Tuning a nanobody against a Bacillota post-transcriptional regulator

The target is a post-transcriptional regulator from Bacillota.

Target sequence: MTKEEIWEMTLPRYLRNDIEAYVKGVEENSSLLDCLWGEVYGSINSALYSYVISDEQARFLRKKYLGINLEDDEHVD

Starting nanobody, numbered sequentially along the chain: QLQLVESGGGLVQAGGSMRLSCAASRNIPGQLQGWHRQAPGKQRELVAKIIGVVTTYADSVKGRFTISRDNTKNTVYLQMNSLKVEDTAVYYCAARDMGRSQEYWGQGTQVTVSS

Computed backbone of the complex, before any changes:
Amino acid sequence: MTKEEIWEMTLPRYLRNDIEAYVKGVEENSSLLDCLWGEVYGSINSALYSYVISDEQARFLRKKYLGINLEDDEHVD
Amino acid sequence: QLQLVESGGGLVQAGGSMRLSCAASRNIPGQLQGWHRQAPGKQRELVAKIIGVVTTYADSVKGRFTISRDNTKNTVYLQMNSLKVEDTAVYYCAARDMGRSQEYWGQGTQVTVSS
């Protein structure tokens, strides 16, 4: 396990649960994937604005699970 | 408008390898990308998909095909090894903008595996 994966085990339960459901949804080709993706995105934001994770950690989770890079985000108006 | 351009298809002997590429015209945050295929007389089926580090493969290609993404080139690859005649199909690149729930498709590229 990487250091990042070890740190992920310390995340709030609500965020870990959303990530787990999302990953399972991707693996199973779930019809609910858009909703699962959005729930992870919202839970990352909740953890960030509650000061549970840093900006850097939020960017890491967004990139790892949601496919969001800095360049990806720059295209938003 | 997101445009997807496939390349790398062609004719290959059974047991051989081939790599497909799908270049996207720009980045879209939260892009789920994948490959589908359609053999003559059959329905289009999912082959592989990727978002971030999460990947999924059809059972029929697990262990033989690998999907990967190069974010610097906005390009997704499908490495196909140990090809079988039943892999013969038109392969389509697809992308879904997860933030806007919009889907995009490429024109398709023919892969033909001869025995």

All structures and binding outcomes here are predictions, and none has been checked by experiment.

The first step is V53E, in the binder's CDR2 loop. Against the target, this form is predicted to perform far better than the starting design. Valine and glutamate both lie against the target's K64 and share a backbone hydrogen bond with it. Elsewhere, binder N27 gains a hydrogen bond to target D72 and binder V54 reaches target Y65, while binder K49 and I51 ease away from target N29 and V26, respectively. A negative side chain beside a lysine could help, but the unchanged contacts at 53 do not explain so large a gain. V53E becomes the running best.

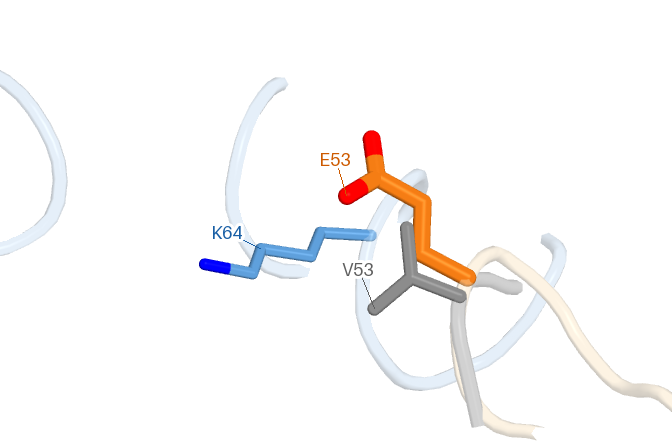
V53E beside target K64, with the old side chain in gray, the new one in orange and the target in blue. Throughout, dashed lines are the polar contacts of just the one model drawn; the text follows the consensus of the predictions, so the two can differ.

Next comes R96H, in CDR3. Predicted binding after this swap is about unchanged. Arginine forms a salt bridge with the target's D34, whereas histidine rests against it and makes a hydrogen bond, which may be a fair substitute. The running best keeps R96.

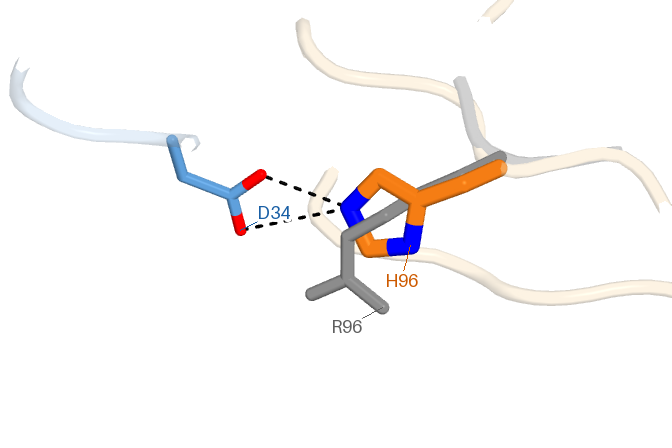
R96H beside target D34.

Swapping in P29S in CDR1 and M98P in CDR3 is expected to leave a far weaker binder. Position 29 trades contact with target D72 for a hydrogen bond to the backbone of target N69. Binder M98 lies across the target's L33, D34 and W37, but proline reaches only W37, and binder S101 loses its hydrogen bond to D34. Proline may be too short and rigid here, though either swap could be responsible. Neither is kept.

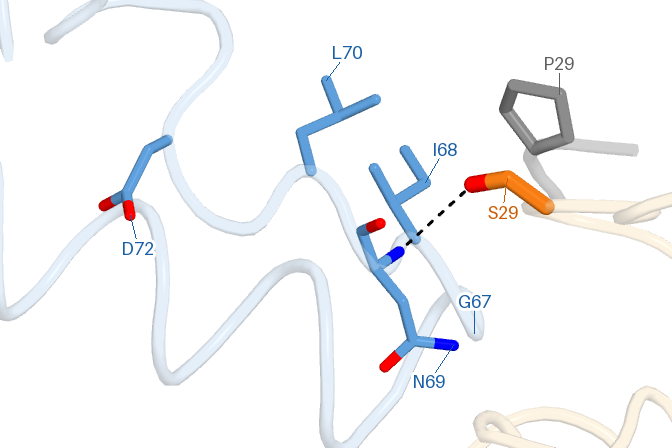
P29S with target G67, I68, N69, L70 and D72.

T56W in CDR2 plus M98L, set against the running best, comes out far weaker in prediction. Threonine touches target V26 and E27 and hydrogen-bonds to the V26 backbone. Tryptophan shifts to target E27 and N29, bonding to the E27 backbone instead. Leucine keeps the same partners as methionine. Losing hold of the nonpolar V26 is a plausible cost, but leucine's different shape could matter too. Both swaps are dropped.

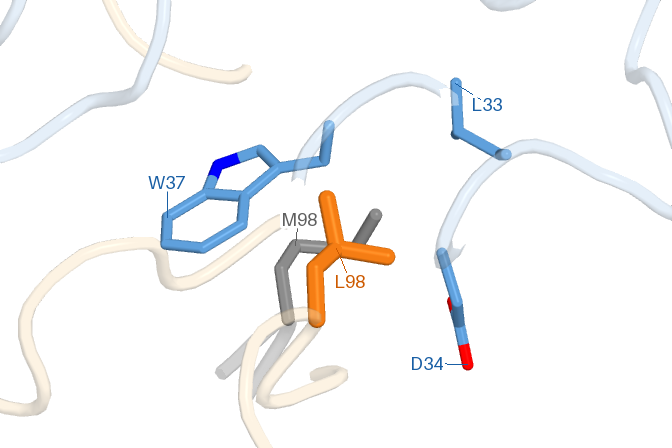
M98L with target L33, D34 and W37.

The E53T variant is predicted to bind less avidly than the running best. Threonine retains the packing and backbone pairing with target K64, and even adds a hydrogen bond to that residue's backbone, so the contacts do not account for the decline. Like the original valine, however, threonine branches at its beta carbon, right beside the main chain, and that shape may sit badly in this loop. E53 stays.

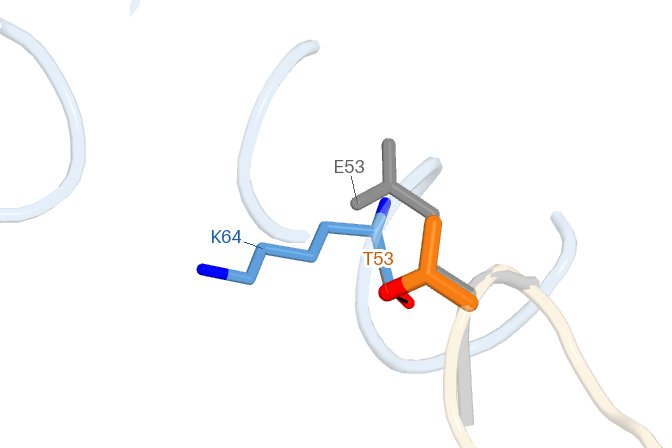
E53T beside target K64.

The next step pairs V54I with T56V, both in CDR2, and improves predicted affinity. Valine at 54 touches the target's V23, V26 and Y65, while the longer isoleucine touches Y22, V26 and Y65. Its extra carbon may fill this nonpolar, aromatic patch more snugly. At 56, valine keeps threonine's contact with target V26 and E27 but gives up the hydrogen bond. Binder M98 also loses touch with target D34. Both swaps join E53 in the running best.

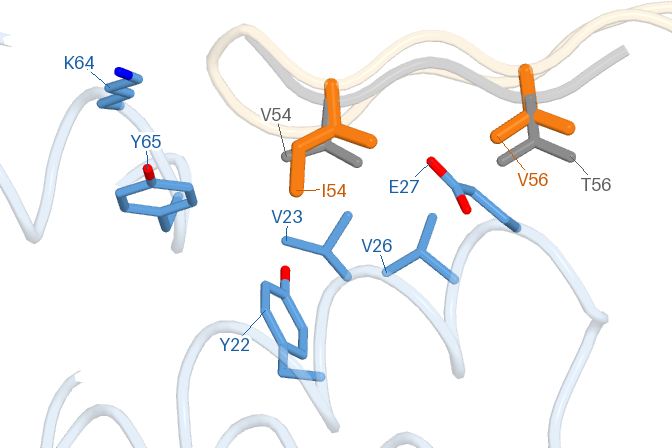
V54I and T56V with target Y22, V23, V26, E27, K64 and Y65.

The form carrying I54L and M98P is modelled to perform worse against the target than the running best. Leucine keeps target Y22 and Y65 but exchanges V26 for V23. Proline keeps target W37 but exchanges L33 for D34. Each swap gives up a hydrophobic partner, so either could contribute, and neither is carried forward.

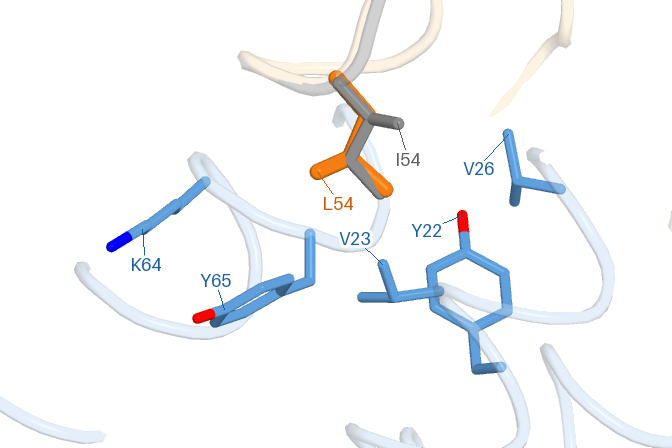
I54L with target Y22, V23, V26, K64 and Y65.

After L32I in CDR1 and I54W, predicted binding is sharply reduced. In the running best, binder L32 only grazes target L33, while I54 nestles among target Y22, V26 and Y65. The variant cannot be placed reliably on the target, so there are no new contacts to read. Tryptophan may be too big for the patch, although its effect cannot be separated from that of L32I. The running best stands.

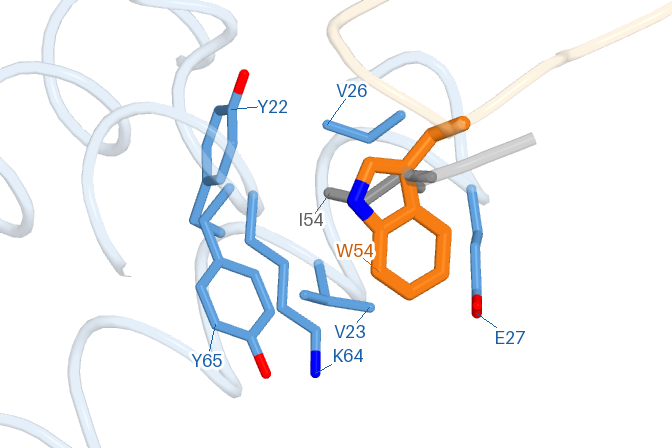
I54W with target Y22, V23, V26, E27, K64 and Y65.

Swapping in P29H along with I51M in CDR2 is expected to make the nanobody a much weaker binder. Proline rests against target D72, whereas histidine merely brushes the target's G67, I68 and N69. Methionine meets target L66 just as isoleucine does. The visible loss is at 29, which makes it a suspect without clearing I51M. Both are set aside.

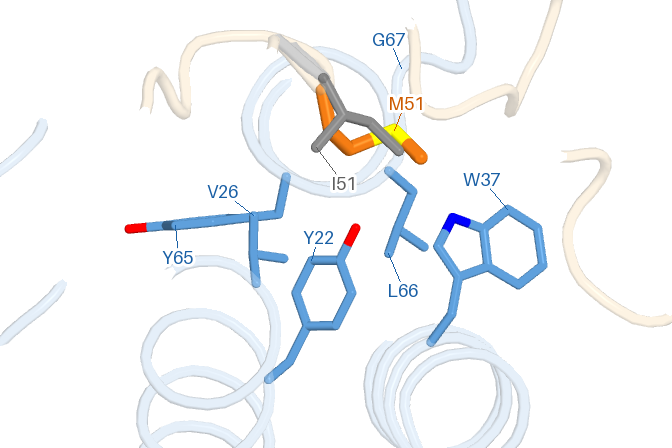
I51M with target Y22, V26, W37, Y65, L66 and G67.

V56T versus the running best is computed to be roughly equivalent. The restored threonine touches target E27 but not V26, and binder M98 regains target D34. This reversal separates the earlier pair of swaps: since undoing T56V costs little, V54I probably supplied most of that gain. The running best retains V56.

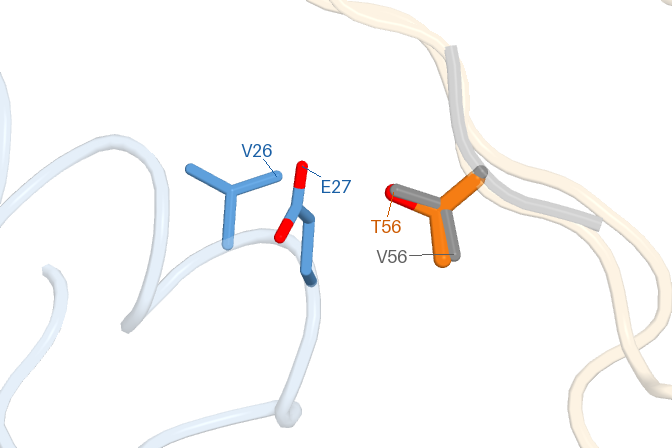
V56T with target V26 and E27.

The E53Q variant is expected to bind about as well as the running best. Glutamine has nearly the shape of glutamate without the charge, and it keeps the same packing and backbone hydrogen bond with target K64. That argues against charge attraction as the main reason for the gain from V53E. E53 remains.

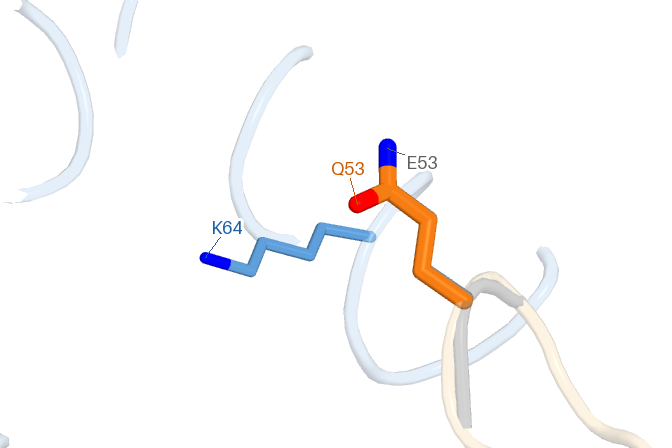
E53Q beside target K64.

Combining V56Y with M98P greatly weakens predicted affinity. Tyrosine holds on to target E27 but loses V26, proline again trades target L33 for D34, and binder I54 slips off target Y22. A large ring at 56 may disturb the CDR2 packing nearby, but the proline clouds that reading. Neither swap is adopted.

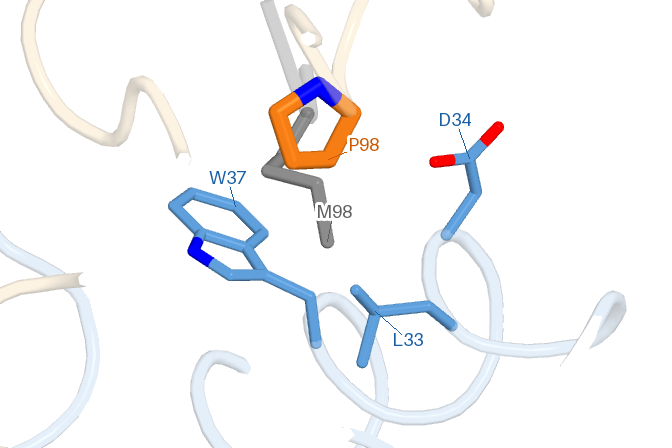
M98P with target L33, D34 and W37.

Against the target, the E53D form is predicted to perform on a par with the running best. Aspartate is shorter than glutamate yet makes the same contacts with target K64. Glutamate, glutamine and aspartate thus fare alike, while valine and threonine fare worse, which suggests that avoiding a beta branch matters more than length or charge. The running best is unchanged.

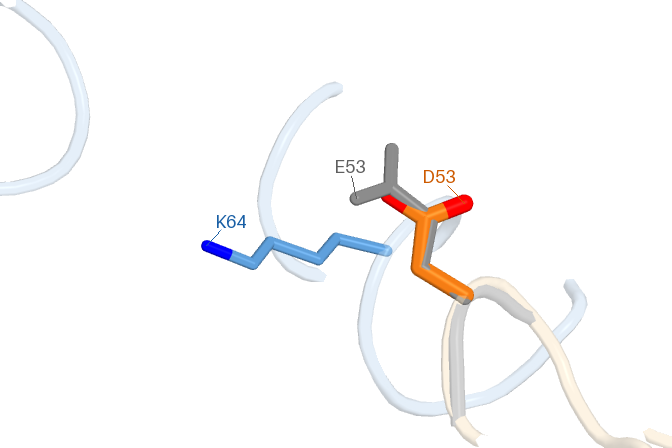
E53D beside target K64.

With G52A in CDR2 and M98V, modelled binding is greatly reduced. Glycine only skims the target's K63, K64 and G67, while alanine presses against Y65 and L66. Binder I51 loses target L66, and the backbone hydrogen bond from binder G30 moves from target G67 to L66. Valine at 98 keeps target L33 and W37 and adds D34. The new methyl group at 52 may push the loops out of register, though M98V could share the blame. Both are discarded.

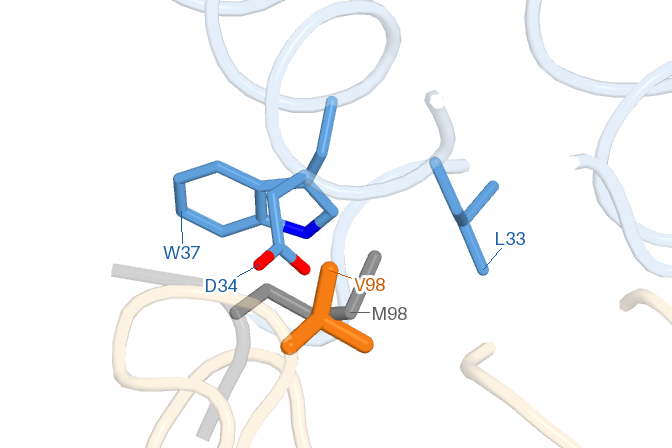
M98V with target L33, D34 and W37.

Swapping in K49H, in CDR2, is expected to leave an equally good binder, or nearly so. Lysine lies against target V26 and hydrogen-bonds to its backbone and to target N29. Histidine keeps the bond to V26 and rests against N29 without bonding to it, and binder L46 now touches N29 as well. These trades seem to balance, and K49 stays.

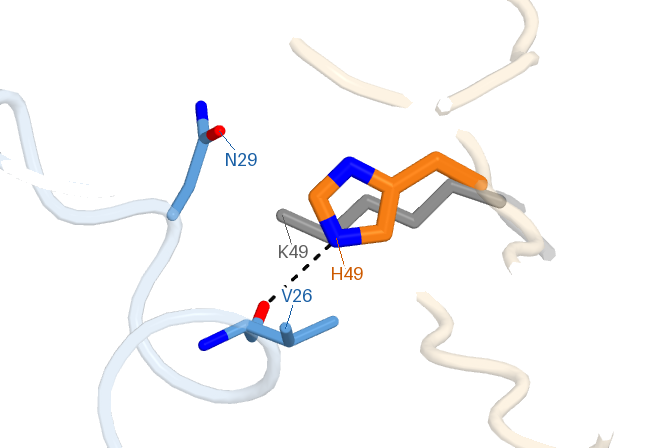
K49H with target V26 and N29.

G52S plus S101L in CDR3, compared with the running best, is predicted to be far weaker. No trustworthy arrangement of the complex emerges, so only the old contacts offer clues. Serine adds a side chain where glycine passes close to the target, and leucine's side chain cannot make the hydrogen bond that S101 gives target D34. Either might hurt, and neither is kept.

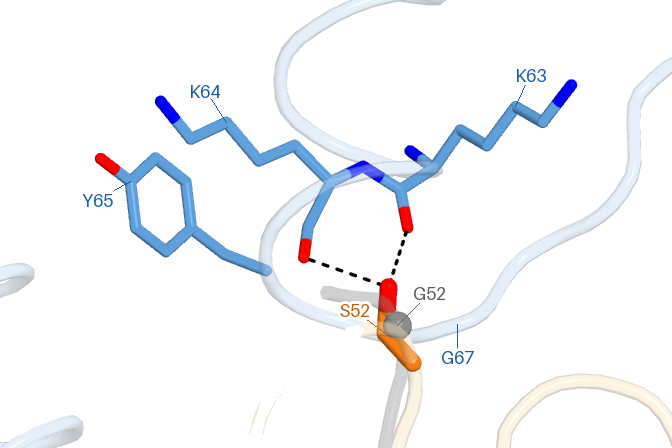
G52S with target K63, K64, Y65 and G67.

The best design overall carries V53E, V54I and T56V. It is predicted to bind far better than the starting nanobody, and its interface is modelled with confidence.

Final sequence: QLQLVESGGGLVQAGGSMRLSCAASRNIPGQLQGWHRQAPGKQRELVAKIIGEITVYADSVKGRFTISRDNTKNTVYLQMNSLKVEDTAVYYCAARDMGRSQEYWGQGTQVTVSS

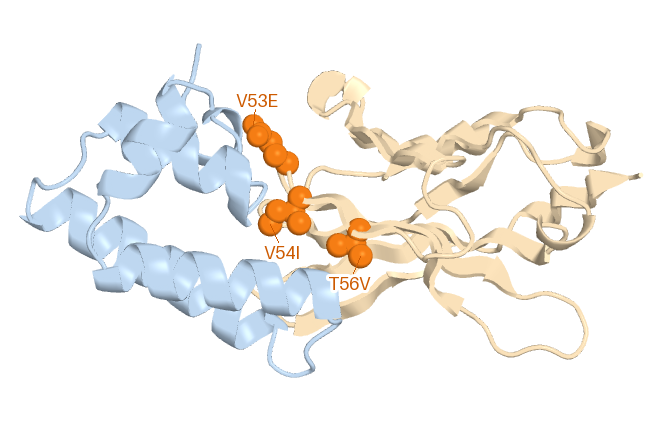
The whole final complex, with the target in pale blue, the binder in pale orange and the side chains that differ from the start as orange spheres.

For this target, the predictions favor a closely fitted CDR2. Binder position 53 pairs its backbone with target K64 and does best with glutamate, glutamine or aspartate, and worse with beta-branched valine or threonine. At 54, they favor a medium hydrophobic side chain, isoleucine, against the target's Y22, V26 and Y65. Position 56 accepts a small valine or threonine beside target E27, and 49 accepts lysine or histidine, either of which bonds to the backbone of target V26.

Around that core, the favored designs meet target D34 with polar side chains, arginine or histidine at 96 and serine at 101. They also keep binder M98 against target L33 and W37, binder I51 against target L66, binder P29 near target D72, and glycine at 52. The predictions discourage replacing P29, I51, G52, M98 or S101, or putting large aromatic rings at 54 or 56, though these cautions all come from paired swaps and are less certain for any one position.